Single-residue swaps in a minibinder against a ketosteroid isomerase-like protein

A phenylalanine lies among methionines and aliphatic side chains on the β-strands of the target, a ketosteroid isomerase-like protein from Actinomycetota. These strands and the neighbouring loops form the site for a 65-residue minibinder made of an N-terminal loop and two helices. All structures and outcomes are computed rather than measured, with each effect drawn from a comparison of predicted interfaces.

Target sequence: MSATAPSLTDEQIFKATRDCIAAWNSLDVEATLATYTDDVVYNDPKTRGRIVGKDDLRRYLTKFFKVWDMQFTVVEEHRLAGQDAQLCMWDCRITHRAGGETITVSGMDICGVRGNQLCRDEAFMDTLPLEPLIAAQR

Starting binder sequence: SSRPFRALSTPEGRARARRLLEKMYDVAERQAERKAAESGGEEAELYRRTFEEAASVLEDALKKP

A model of the two together, with the target as the first chain:
């Protein structure tokens, strides 16, 4: 179910997503925002509804990167048929910046691509393992 | 180089992907319920639909030898 006819190669889609992941791994808000389109739609388990556009995403990432050190490793990439999009599976080493243990969680994103940037990013991951780390800081 | 990973080409990678998918069905339902409570039924339904799309891609990949 494509909104438009796909126009990108698998390699273009995979590269745009890996560039975004590398930017997340840099923990640099502006570098990360640069990998998204101005009109990006972003959603993850912690967002309150979908985030639309870079202004709101900047505010979210600024808060998120102050709390969490996250390092993603790509595991699998699968083109979505008929779309300029993929399913990207990953492992993430996560540490609360205030201290504590590092844990590894696995997850996946649907990433839609326009040009060389993500216009759609829908993350799925189990956040239950994060709850004890958050509680320990209170 | 930007060559994609081929985790599903090994038995260990396939087993890991199956475990992730099984976990994600439970996770997605809990998170859809949270989205419904925080943002309404439309957001929850979109989240469920998007998860089903992701899951079907992975399930199809896992069915191949």

Each candidate carries one swap in the binder and is compared with the parent, meaning the best design up to that point.

1. Pro4→Val is flagged as probably indistinguishable from the parent in predicted binding. In the binder's N-terminal loop, proline rests against target Phe14, whereas valine lies against target Val74. One small hydrophobic contact appears to stand in for another, and the parent is retained.

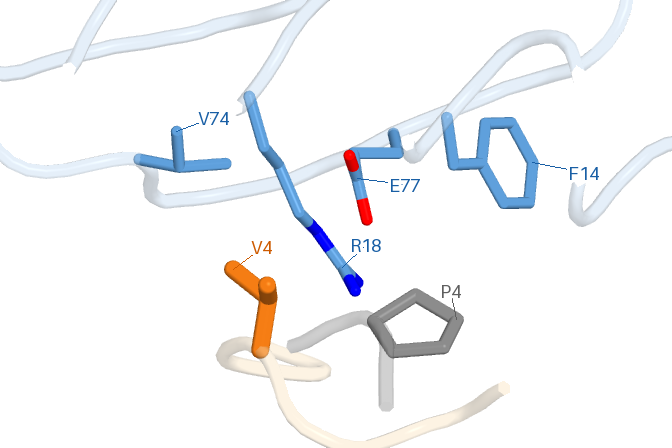
Pro4→Val near target Phe14, Arg18, Val74 and Glu77, with the old side chain gray, the new one orange and target residues blue. The close-ups each come from a single predicted structure, whose polar contacts are dashed; the text goes by what most predictions agree on, which may be fewer bonds.

2. Following Phe51→Glu, the binder is predicted to bind far more weakly. The parent's ring extends from helix 2 onto target Met108 and Phe124, while the candidate cannot be placed on the target with confidence. The likely cause is the cost of putting a carboxylate on a nonpolar patch in place of an aromatic ring. Phe51 stays.

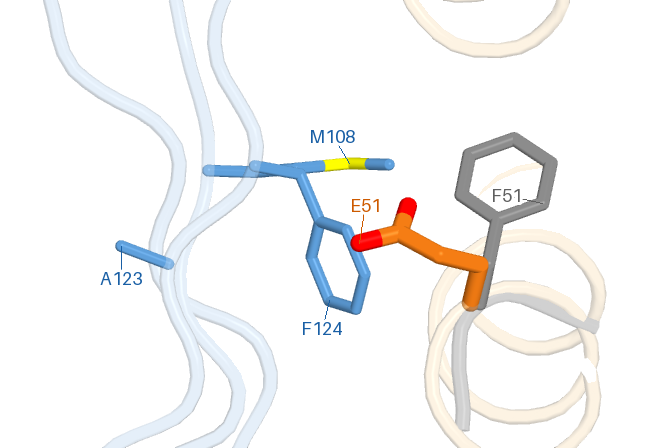
Phe51→Glu, with the candidate laid onto the parent's pose, beside target Met108, Ala123 and Phe124.

3. For the Ala17→Gly candidate, the modelled interface binds about as well as before. This helix 1 position only grazes target Met89 with either residue, so the methyl group seems to add little. Elsewhere, binder Arg34 gains a hydrogen bond to the backbone of target Pro45 and binder Ala54 meets target Phe124, without net benefit. The swap is not kept.

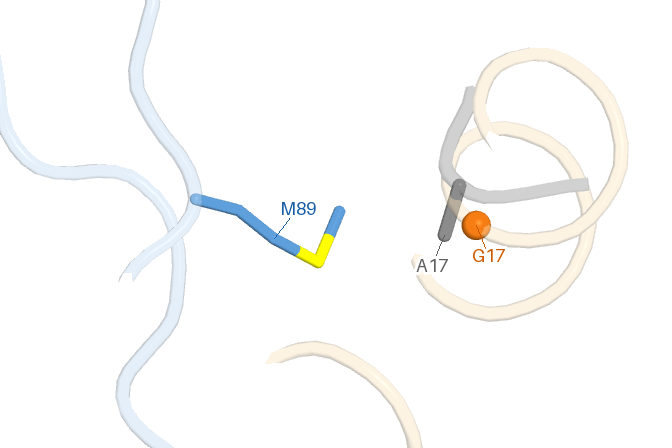
Ala17→Gly beside target Met89.

4. For Leu58→Arg, predicted affinity falls relative to the parent. Leucine in helix 2 sits against target Met89, but arginine finds no lasting partner. The backbone hydrogen bonds from binder Ala7 and Leu8 to target Glu76 also disappear, as does the salt bridge between binder Arg30 and target Asp126. A charge at this hydrophobic spot may unsettle the wider interface, and Leu58 is retained.

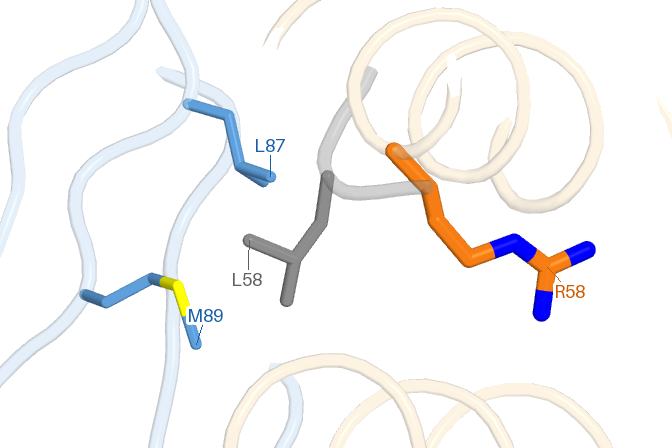
Leu58→Arg beside target Leu87 and Met89.

5. Tyr47→Phe can be regarded as a downgrade to predicted binding. Both rings reach from helix 2 to target Phe124, and the only chemical difference is the tyrosine hydroxyl. The contacts do not explain the loss. The parent keeps Tyr47.

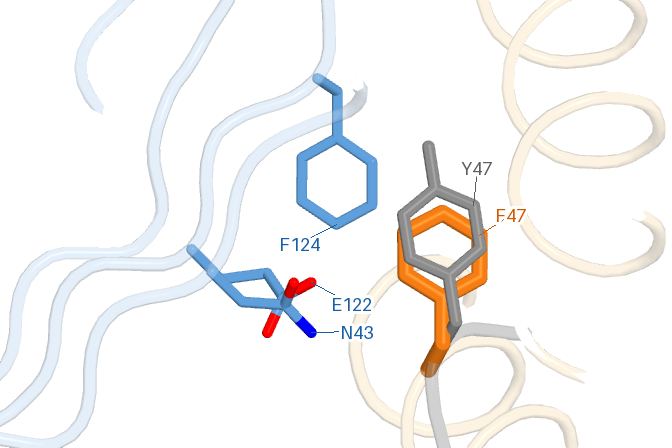
Tyr47→Phe with target Asn43, Glu122 and Phe124.

6. Introduced into the parent, Ala54→Val produces essentially no net change in computed binding. Alanine in helix 2 touches target Ile110, and the larger valine also reaches target Leu87. Binder Arg16, Ala17 and Leu20 gain packing, but binder Met24 and Phe51 lose contact with target Met108, and binder Ser39 loses its hydrogen bond to the backbone of target Gly49. These shifts plausibly cancel, and Ala54 remains.

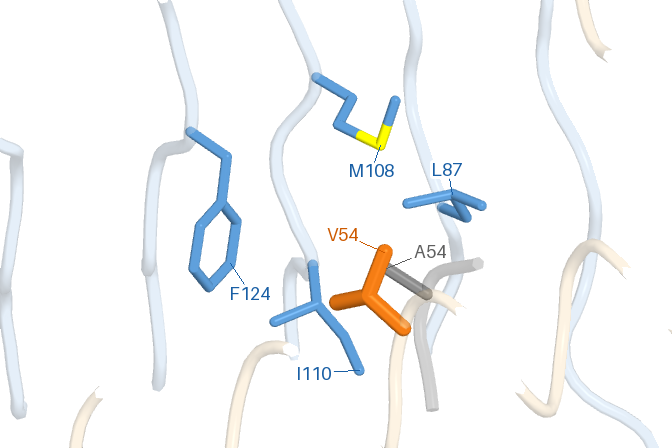
Ala54→Val among target Leu87, Met108, Ile110 and Phe124.

7. Phe5→Leu registers as probably level with the parent in predicted affinity. The loop phenylalanine covers target Val74 and Val75, while leucine merely brushes them and target Glu76. Packing of binder Ala7 on target Glu76 and of binder Leu20 on target Met89 is also lost. Why this thinner contact costs so little is unclear, and the swap is not adopted.

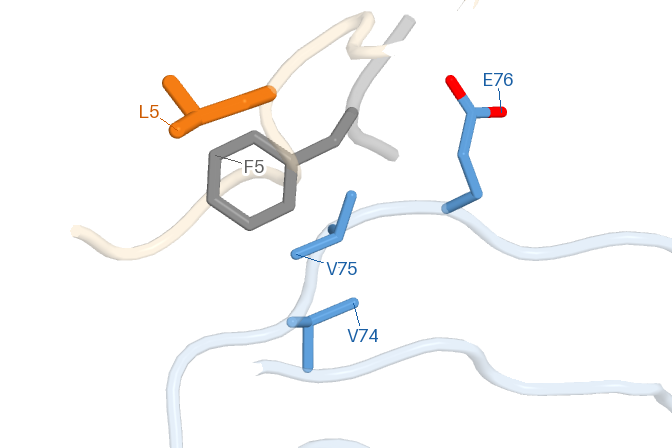
Phe5→Leu alongside target Val74, Val75 and Glu76.

8. Following Ala7→Leu, the binder is expected to bind more strongly. Alanine in the loop lies against target Glu76 and hydrogen-bonds to it through the binder backbone. Leucine preserves both interactions, packs against target Val75 and adds a backbone-to-backbone hydrogen bond with that residue. The longer side chain may help seat the loop along the strand, outweighing the lost contact between binder Leu20 and target Met89. This candidate becomes the parent.

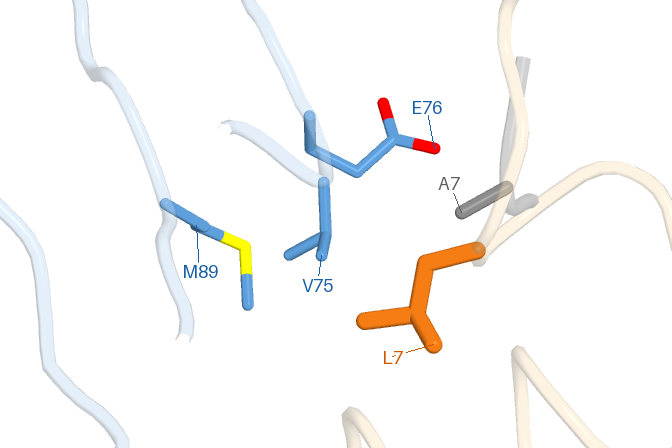
Ala7→Leu with target Val75, Glu76 and Met89.

9. For the Leu7→Phe candidate, the interface is predicted to bind worse. Phenylalanine still lies on target Val75 and Glu76 and keeps the hydrogen bond to the latter, but the backbone pairing with target Val75 is gone. Since alanine also lacks that bond, leucine may have the size and shape that let the two backbones meet. Leu7 is carried forward.

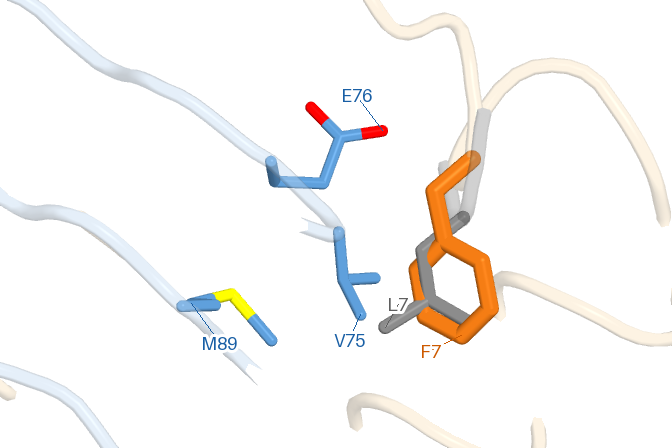
Leu7→Phe with target Val75, Glu76 and Met89.

10. For Lys35→His, computed affinity drops below that of the parent. From helix 1, lysine hydrogen-bonds to target Asn43 and Thr47 and to the backbone of target Asp44 and Thr47. The shorter histidine only rests on target Gly49. Binder Val27 gains contact with target Met125, while binder Leu8 loses its backbone hydrogen bond to target Glu76. The new packing seems too sparse to replace the polar network, and Lys35 stays.

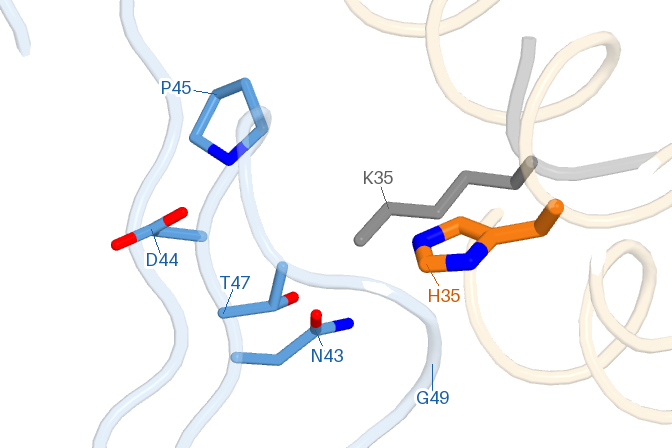
Lys35→His near target Asn43, Asp44, Pro45, Thr47 and Gly49.

11. Lys35→Phe amounts to a roughly neutral swap for predicted binding. The lysine's hydrogen bonds are again lost, but this ring spreads over target Asn43, Gly49 and Arg50. Binder Leu20, Val27 and Ala28 gain packing, while binder Thr50 and Glu53 lose some. Broader contact than histidine makes may compensate for the missing bonds. The parent is unchanged.

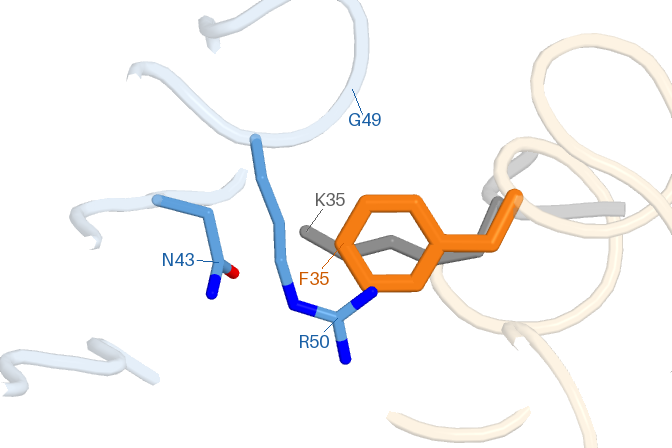
Lys35→Phe, with the parent laid onto the new pose, near target Asn43, Gly49 and Arg50.

12. Placed in the parent, Glu53→Arg produces a large loss in modelled binding. The helix 2 glutamate forms a salt bridge with target Arg120, hydrogen-bonds to target Gln83 and lies against target Leu80 and Ile110. Arginine holds no stable contact with the target. Reversing the charge probably turns attraction to target Arg120 into repulsion, and Glu53 is retained.

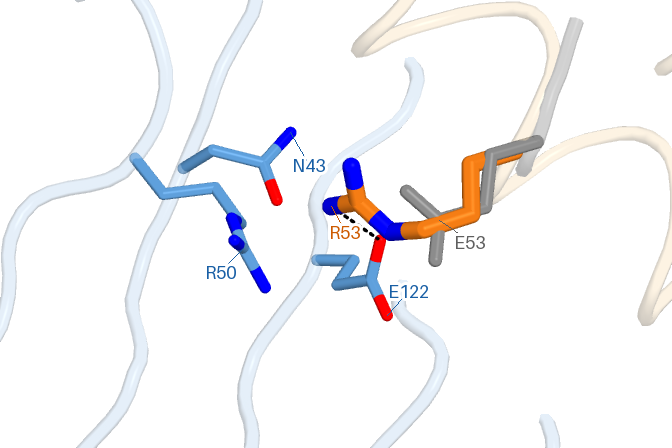
Glu53→Arg, with the parent laid onto the new pose, shown with target Asn43, Arg50 and Glu122.

13. Ala61→Gln is flagged by the prediction as probably looser than the parent. Alanine, late in helix 2, scarcely reaches target His78, whereas glutamine both packs against it and hydrogen-bonds to it. These added contacts do not account for the result, which shows that a new hydrogen bond need not improve a design. Ala61 stays.

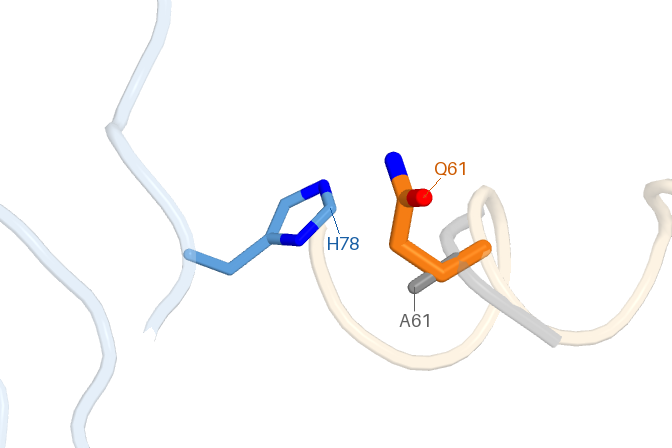
Ala61→Gln beside target His78.

14. Following Leu46→Trp, the binder is predicted to hold the target more strongly. Leucine in helix 2 contacts target Arg50, and tryptophan extends this packing to target Glu122 while also hydrogen-bonding to it. An indole plausibly suits this charged surface because it offers both a broad face and an NH donor. Elsewhere, binder Gln31 gains a hydrogen bond to the backbone of target Met125, and binder Leu20 moves from target Ser106 to Gly107 and Met108. Binder Met24 leaves target Met108, and binder Arg30 loses its salt bridge with target Asp126. The candidate becomes the parent.

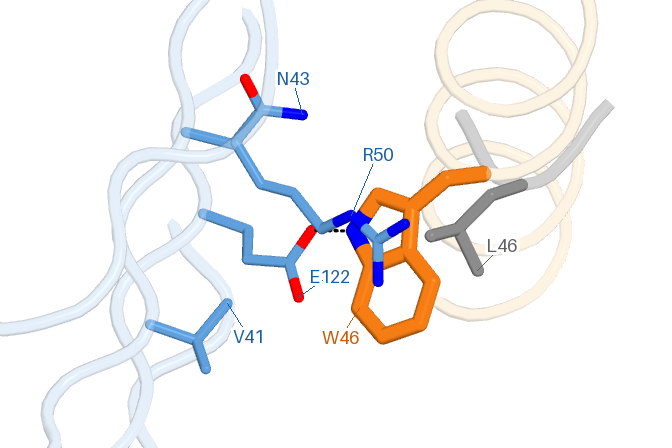
Leu46→Trp among target Val41, Asn43, Arg50 and Glu122.

15. For the Ala54→Gly candidate, the computed interface binds less well. In the current parent, the alanine methyl sits on target Ile110 and Phe124, while glycine only skims target Leu87 and Ile110. Other contacts rearrange, with binder Leu20 returning to target Ser106 and binder Arg30 regaining its salt bridge. Given the earlier tolerance of valine, the position seems to need at least a small nonpolar side chain, and glycine may also destabilize the helix. Ala54 is kept.

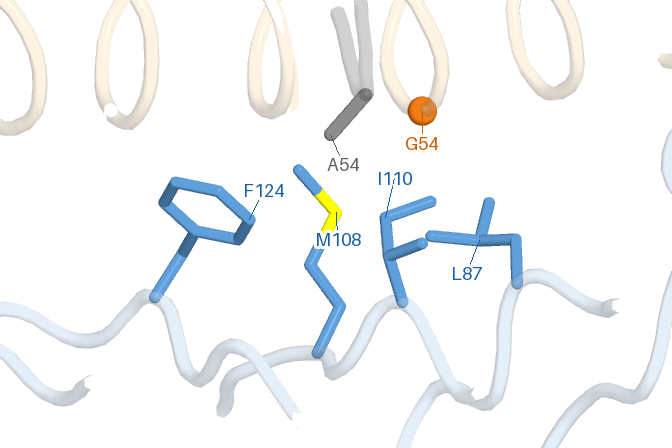
Ala54→Gly among target Leu87, Met108, Ile110 and Phe124.

16. For Leu20→Phe, predicted affinity rises relative to the parent. Leucine in helix 1 touches target Met89, Gly107 and Met108, and phenylalanine covers these together with target Ser106. Binder Met24 also gains contact with target Asp126. The target's glycine probably leaves a shallow space between the methionines that a flat ring fills more completely. This candidate takes over as the parent.

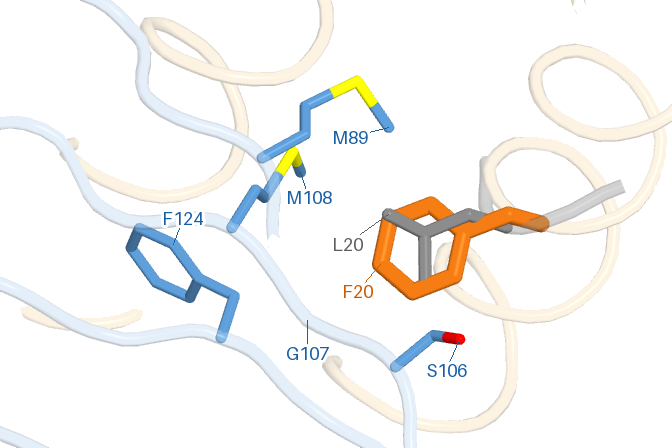
Leu20→Phe with target Met89, Ser106, Gly107, Met108 and Phe124.

17. Glu38→Arg can be read as about neutral for expected binding. The helix 1 glutamate makes only glancing contact with target Arg48. With arginine, the binder backbone hydrogen-bonds to that residue, but two positive charges come close together. The effects may offset each other, and Glu38 remains.

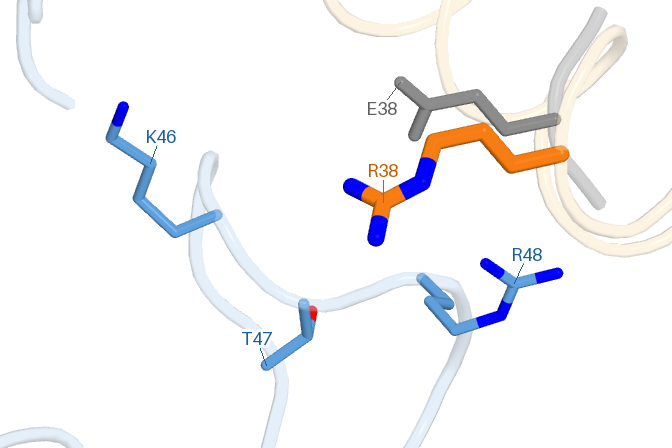
Glu38→Arg near target Lys46, Thr47 and Arg48.

The best design overall carries Ala7→Leu + Leu20→Phe + Leu46→Trp. It is predicted to bind far better than the starting binder, and its interface is modelled with confidence.

Final binder sequence: SSRPFRLLSTPEGRARARRFLEKMYDVAERQAERKAAESGGEEAEWYRRTFEEAASVLEDALKKP

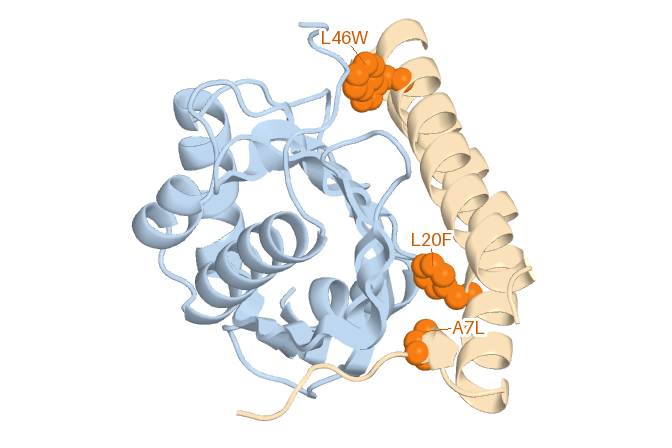
The whole final complex, with the target pale blue, the binder pale orange and the side chains that differ from the start as orange spheres.

The predictions favor a binder that covers the target's strands with well-fitted hydrophobic side chains. Aromatic rings suit binder position 51, over target Met108 and Phe124, and position 20, over target Met89 and Ser106 to Met108. Binder position 54 suits a small nonpolar residue, and position 58 a leucine against target Met89. In the binder's loop, leucine at position 7 is preferred to alanine or phenylalanine and comes with backbone pairing to target Val75.

Around this core, the predictions favor matching the target's polar groups: binder Glu53 opposite target Arg120, binder Trp46 across target Arg50 and Glu122, and either a hydrogen-bonding lysine or a broadly packing phenylalanine at binder position 35. They argue most strongly against glutamate at binder position 51 and arginine at 53. They also disfavor arginine at 58, glycine at 54 and histidine at 35, as well as phenylalanine at 47 and glutamine at 61, two losses that the contacts leave unexplained.